The target is a bacterial four helix bundle protein: MNGGLRIMKEKKPIDIRERCFDYALRAIKLYQFLQEGKDGAGWILGKQYLRAATSIGANIEEAQSGQSKADFIHKMSISQKEARESLYWLQLLEKSELVPKNRIQSLIQETQEIIAVITTIIVKTKQNNS

The starting binder is an antibody Fv: VH: QVQLQESGPGLVKPSETLSLTCTVSGFDVSEYQGHWVRQAPGKGLEWLGVIRVLGKTNYNTPFTSRLTISVDTSKNQFSLKLSSVTAADTAVYYCARGSSGASGHWGQGTLVTVSS VL: EIVLTQSPDFQSVTPKEKVTITCRASQSVVEDLHWYQQKPDQSPKLLIKHADTLASGIPSRFSGSGSGTDFTLTINSLEAEDAATYYCQQSNSVPFTFGQGTKLEIK

Folding the sequences together gives this model.
Amino acid sequence: MNGGLRIMKEKKPIDIRERCFDYALRAIKLYQFLQEGKDGAGWILGKQYLRAATSIGANIEEAQSGQSKADFIHKMSISQKEARESLYWLQLLEKSELVPKNRIQSLIQETQEIIAVITTIIVKTKQNNS
Amino acid sequence: QVQLQESGPGLVKPSETLSLTCTVSGFDVSEYQGHWVRQAPGKGLEWLGVIRVLGKTNYNTPFTSRLTISVDTSKNQFSLKLSSVTAADTAVYYCARGSSGASGHWGQGTLVTVSS
Amino acid sequence: EIVLTQSPDFQSVTPKEKVTITCRASQSVVEDLHWYQQKPDQSPKLLIKHADTLASGIPSRFSGSGSGTDFTLTINSLEAEDAATYYCQQSNSVPFTFGQGTKLEIK
């Protein structure tokens, strides 16, 4: 007999996946800009930023394959940490004046928004009682 | 399915406050930028302002003294109040969902006429 | 405030031809430039985000290019349904601004 079962729901937000993919594409463009410069600090910080920035979306995709609420929360939490690290690298690039402010300001804003959205998803998932 | 719908009075008297509400479904209003854009009859698009994911607002320069954008997360709505209106404020008003500065989803628009 | 100037203001075009519309910013917006289509009595529709990225569900005949101050929207083979007004918008700095619009008509 096929009956309905009380099953734990997993939330898999499609919009944040696309947002983080687009963010990663923009991170690649900033990395390429930094590689065109002759400042070795820009090369190194650019590489650090690119790794963290692309990992945000990668961990969200990995969370889609989770088998439990706890596993999903764990993977999303890793993504949140990568987003916070990405923000640190961007702020360091800005404060060191390795890039013009207008080159980076929209990425800083977007990173802050991505952190906020991932945080909300985690909080709501922990509070979900269905 | 992402939807946005503007609601509010279609007629507002000069000097009064224009008040509109954008009711959204298919997404959480707290996770996206909420934009207001207007279009006077036969004219182009004019950006009015935004309420951002963290709750910060930005307004177009001519409206900084008259415009308030707010959000009500419990009702999944964001709103616009424009005070001291004149005939120049007659327009179709759109609400839109922004992500990364681009507005991918729009309401159908509501015409607001400012007339005695 | 960043002023976006579109060219041309209007253009009458033959189906199947290639159409280009330009948007020039008064100062650099990097790649934070987006394109919208608006048909009569309809809401704007996002076509291109961040200069060159096609929005979901938009036909591949649309493309965007540019960076800094000079941007182009291209329709490679115009369809009758592409008759509309097109707007650019920047999100690099507040206030966000729109171009004045470019109206395309079919000959």

The site spans two helical stretches of the target and the loop leading into the first. It is rich in charge, with Asp15, Glu18, Asp22 and Glu113 alongside Arg19, Arg26, Lys29 and Lys124. Binder residues are labelled heavy or light and numbered sequentially along each chain, not by an antibody scheme. Structures and outcomes alike are computed predictions, with nothing measured in an assay. Each trial is compared with the template, meaning the best design so far.

## Trial 1: light 96

Light F96H ranks about the same as the starting design and is not kept. Neither ring at this CDR-L3 position makes lasting contact with the target, which probably explains the indifference.

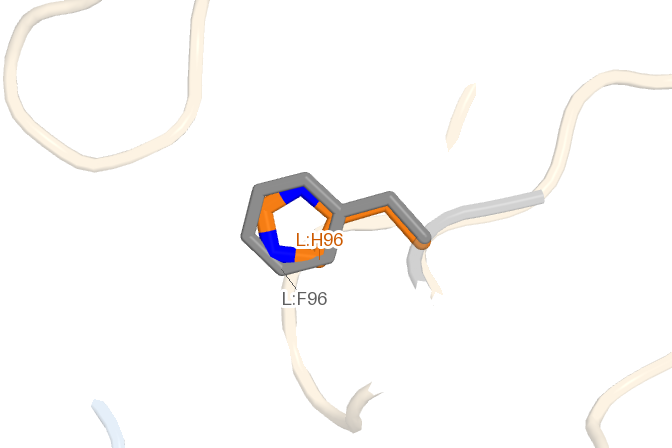
Light F96H has no target residue near enough to draw; close-ups show the old side chain gray, the new one orange and target residues blue. Throughout, dashed lines are the polar contacts of just the one model drawn; the text counts only contacts that most of the models share.

## Trial 2: light 53

With light T53R, the modelled interaction gets stronger, and this design becomes the template. The CDR-L2 threonine has no steady partner, whereas arginine forms a salt bridge with target Asp22 and lies against Phe21 and Leu25. Its length likely helps twice, bringing a positive tip to the acid and a hydrocarbon stem to the nonpolar patch.

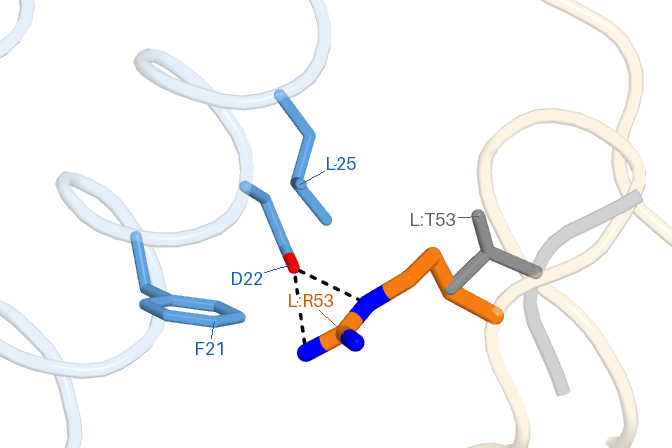
Light T53R with target Phe21, Asp22 and Leu25.

## Trial 3: heavy 31 and light 53

Heavy E31D/light R53T ranks far worse and is dropped. In the template, heavy Glu31 in CDR-H1 touches target Thr120 and pairs with Lys124. The variant cannot be placed reliably on the target, so its contacts are unknown. Shortening the acid while removing the useful arginine may loosen two anchors at once, but their effects are not separated here.

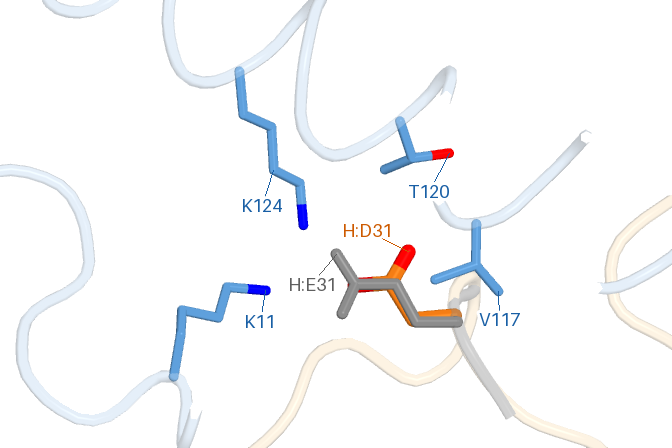
Heavy E31D, laid onto the template's pose, with target Lys11, Val117, Thr120 and Lys124.

## Trial 4: light 93

Light S93A leaves the ranking essentially unchanged, so serine stays. Its hydrogen bond from CDR-L3 to target Gln105 gives way to a glancing alanine contact. That bond seems dispensable, perhaps because neighbouring light Asn92 also engages the glutamine.

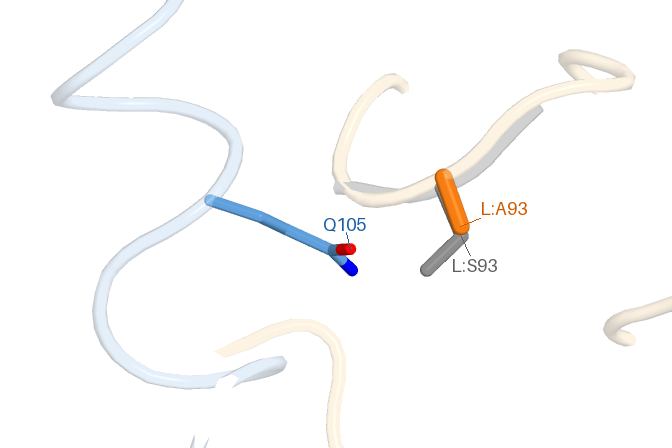
Light S93A beside target Gln105.

## Trial 5: heavy 97

Heavy R97Y ranks level with the template and is not adopted. CDR-H3 loses a salt bridge to target Asp15, and the tyrosine finds no steady partner, although heavy Ser99 now rests against target Arg19. Either the bridge contributes little or the new contact offsets its loss.

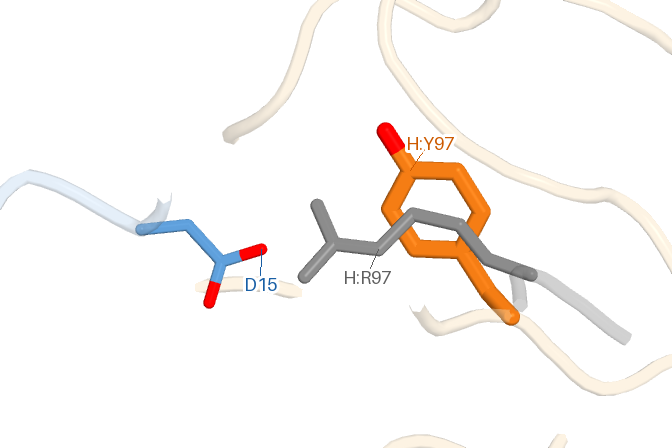
Heavy R97Y beside target Asp15.

## Trial 6: heavy 26 and light 49

Heavy G26N/light K49R makes no real difference to the ranking, and neither swap is kept. Heavy 26 stays clear of the target as glycine or asparagine. Light Lys49, a framework residue, pairs with target Glu18 and Asp22, while arginine holds only Asp22. Heavy Glu31 also slips off target Thr120, and both losses appear tolerable.

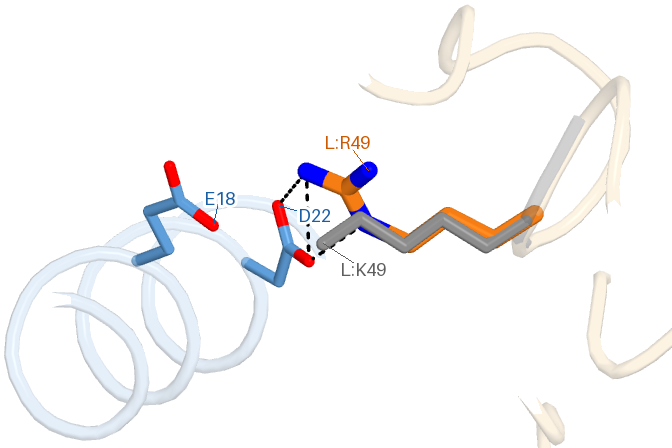
Light K49R with target Glu18 and Asp22.

## Trial 7: heavy 99

After heavy S99R, the modelled interaction is about as strong as before, so the template stands. The CDR-H3 serine only grazes target Arg19. Arginine lies against it and forms salt bridges with target Asp15, Glu18 and Asp22, while light Arg53 loses contact with target Phe21. That loss, or the cost of stripping water from charged groups, may cancel the gain.

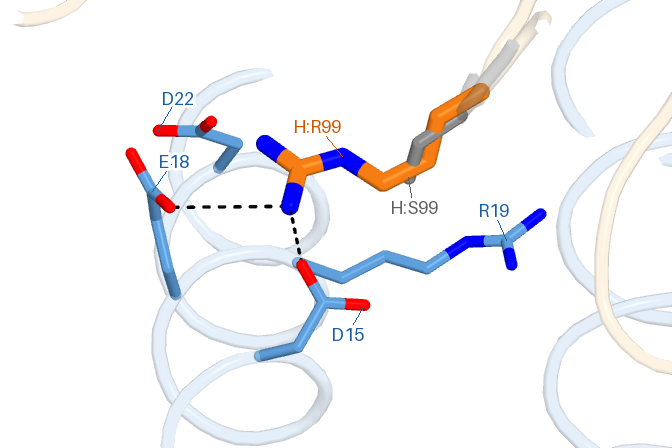
Heavy S99R among target Asp15, Glu18, Arg19 and Asp22.

## Trial 8: light 31 and 93

Light E31R/S93R is predicted to destabilize the complex severely and is discarded. In the template, light Glu31 in CDR-L1 rests against target Arg26 and Lys29, forming a salt bridge with the former, and light Ser93 hydrogen-bonds to target Gln105. No trustworthy arrangement emerges for the variant. Repulsion from the basic patch is plausible, though either arginine could be responsible.

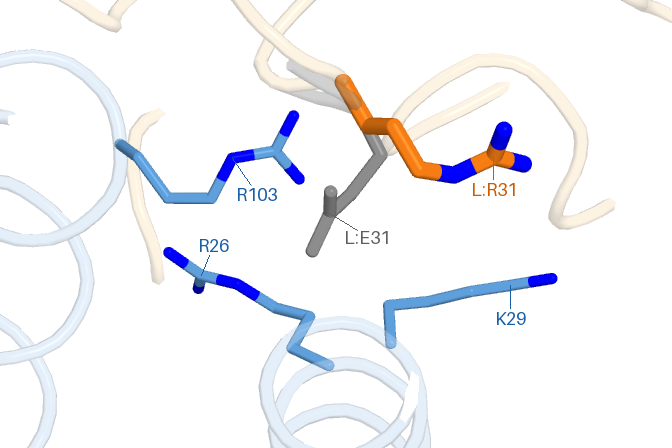
Light E31R with target Arg26, Lys29 and Arg103.

## Trial 9: heavy 26 and 101

Heavy G26W/G101S ranks better, and both swaps enter the template. In CDR-H1, tryptophan reaches target Ile7, where glycine offered no contact. Heavy 101 in CDR-H3 has no steady partner before or after. Covering a nonpolar loop residue with the large indole ring is the visible explanation, but serine could also influence the shape of CDR-H3, and neither swap is tested alone.

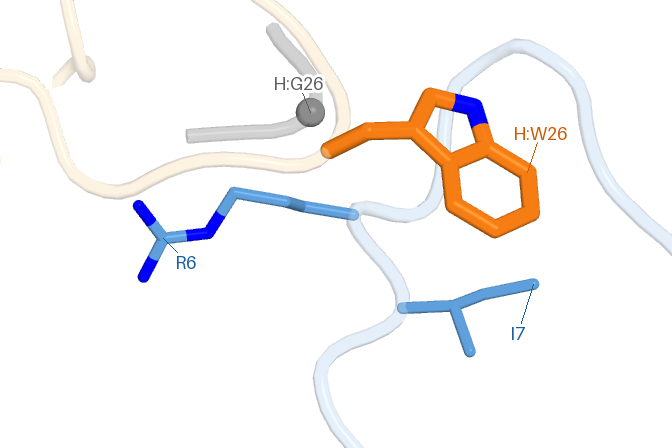
Heavy G26W beside target Arg6 and Ile7.

## Trial 10: heavy 31 and light 53

The modelled interaction gets weaker with heavy E31S/light R53T, so the pair is set aside. Heavy Ser31 loses the salt bridge to target Lys124 and merely brushes Arg19, Val117 and Thr120. Light Thr53 only skims target Asp22 and Leu25. Light Glu31 gains a bridge to target Arg103 and light Lys49 settles against target Asp22, but these apparently cannot compensate for two shortened side chains.

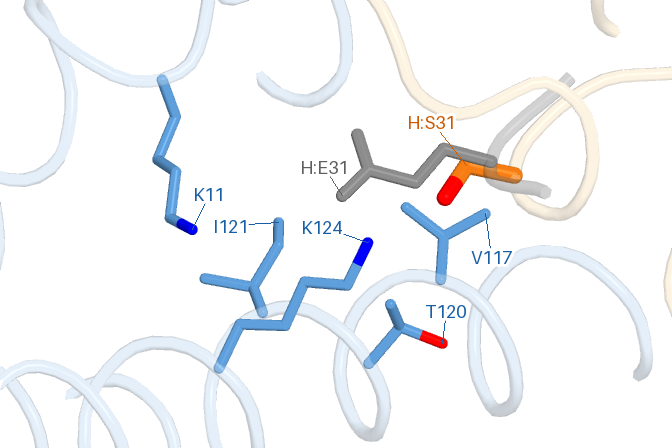
Heavy E31S with target Lys11, Val117, Thr120, Ile121 and Lys124.

## Trial 11: heavy 31

Heavy E31Y is predicted to stabilize the complex and is carried forward. Tyrosine gives up the salt bridge to target Lys124 but keeps Thr120 and adds Ile14 and Ile121. Nearby, heavy Ser30 now hydrogen-bonds to target Lys124, and heavy Tyr32 shifts its hydrogen bond to the backbone of target Asp15. Heavy Arg52 also gains packing against target Glu113. This largely nonpolar spot between loop and helix seems better served by a broad ring than by a charge.

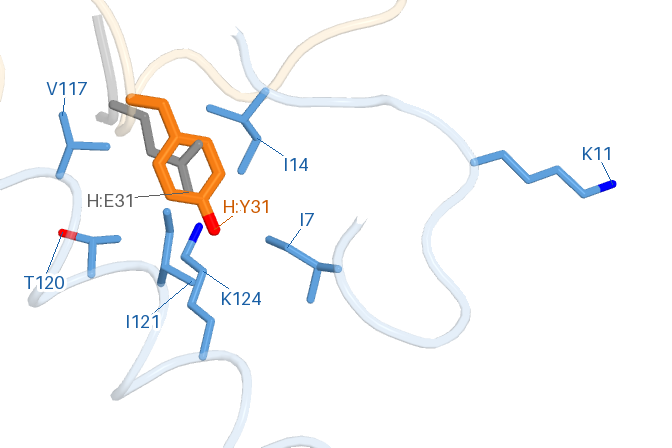
Heavy E31Y among target residues including Ile14, Thr120, Ile121 and Lys124.

## Trial 12: light 31

Light E31N ranks worse, so glutamate stays. In this template it only brushes target Arg26 and Lys29, and asparagine still brushes Lys29, while heavy Arg97 gains a bridge to target Asp15. These contacts hardly explain the decline. Longer-range attraction between the acid and the basic patch may matter, which would also fit trial 8.

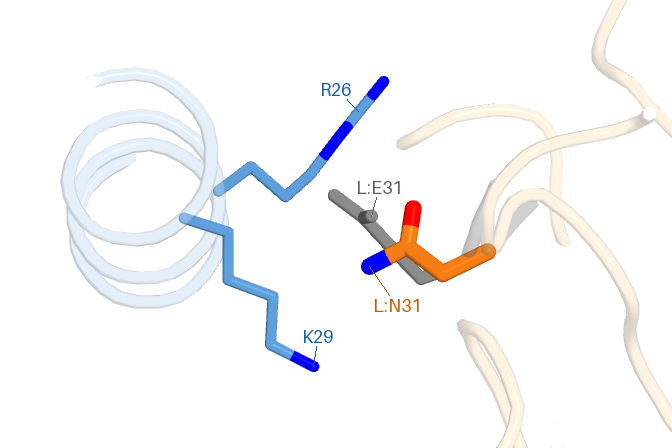
Light E31N with target Arg26 and Lys29.

## Trial 13: heavy 31 and light 53

Heavy Y31I/light R53I weakens the modelled interaction and is not kept. Heavy Ile31 touches target Val117 and Thr120 but misses Ile14 and Ile121. Light Ile53 retains target Leu25 without Phe21 or the Asp22 bridge, and heavy Ser99 loses its hydrogen bond to target Asp15. The swaps cannot be judged separately, but nonpolar character without reach appears insufficient.

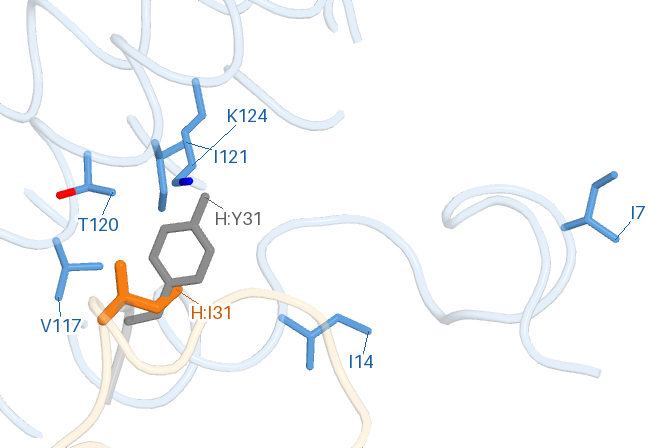
Heavy Y31I among target residues including Ile14, Val117, Thr120 and Ile121.

## Trial 14: heavy 32 and 54

Heavy Y32H/L54D ranks below the template, which is retained. Histidine still lies against target Asp15 and hydrogen-bonds to it, though tyrosine's backbone bond is gone. In CDR-H2, leucine's packing against target Ala116 fades to a faint contact with aspartate. A new backbone hydrogen bond from light Ser28 to target Asn102 does not rescue the pair. Placing an acid on a nonpolar surface is a likely cost, but the histidine may contribute too.

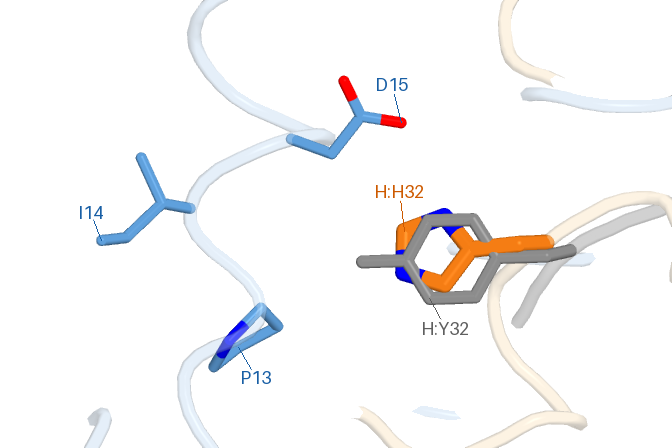
Heavy Y32H with target Pro13, Ile14 and Asp15.

## Trial 15: heavy 100

Heavy S100Y is predicted to destabilize the complex and is dropped. The CDR-H3 serine hydrogen-bonds to target Arg19 and Glu110, whereas tyrosine leans on Gln109 instead. Heavy Arg52 loses target Gln109 and heavy Ser99 loses target Asp15, although heavy Gln33 and Arg97 pick up target Arg19 and Asp15, respectively. The reshuffling suggests that the ring is too bulky for this polar network.

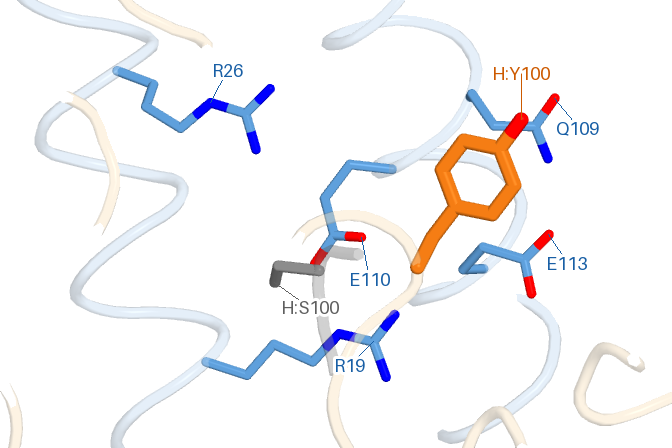
Heavy S100Y with target Arg19, Arg26, Gln109, Glu110 and Glu113.

## The resulting design

The best design is the template from trial 11, carrying heavy G26W/E31Y/G101S and light T53R, and it ranks far better than the start: VH: QVQLQESGPGLVKPSETLSLTCTVSWFDVSYYQGHWVRQAPGKGLEWLGVIRVLGKTNYNTPFTSRLTISVDTSKNQFSLKLSSVTAADTAVYYCARGSSSASGHWGQGTLVTVSS VL: EIVLTQSPDFQSVTPKEKVTITCRASQSVVEDLHWYQQKPDQSPKLLIKHADRLASGIPSRFSGSGSGTDFTLTINSLEAEDAATYYCQQSNSVPFTFGQGTKLEIK

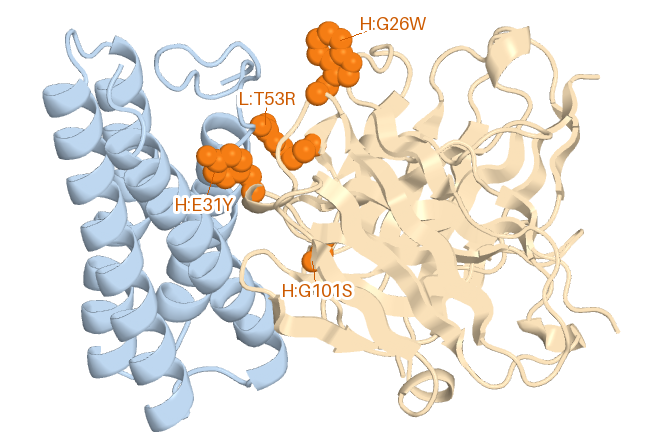
The whole final complex, with the target pale blue, the binder pale orange and side chains that differ from the start as orange spheres.

## What this target wants

The predictions most clearly favor tyrosine at heavy 31, spanning target Ile14, Thr120 and Ile121, and arginine at light 53, covering target Phe21 and Leu25 while pairing with Asp22. They also favor an acid at light 31 near the basic patch and a small hydrogen-bonding residue at heavy 100. Heavy Trp26 with Ser101 is supported only as a pair, as is keeping heavy Tyr32 with Leu54.

Around these, the modelled interface retains salt bridges from heavy Asp28, heavy Arg52 and light Asp32 to target Lys124, Glu113 and Arg26, respectively, although no swap tests them.

The predictions argue against shortening heavy 31 and light 53 together, removing the negative charge at light 31, or putting a bulky ring at heavy 100. Extra salt bridges alone, as at heavy 99, bring no predicted gain, whereas every improved design adds contact with nonpolar side chains on the target.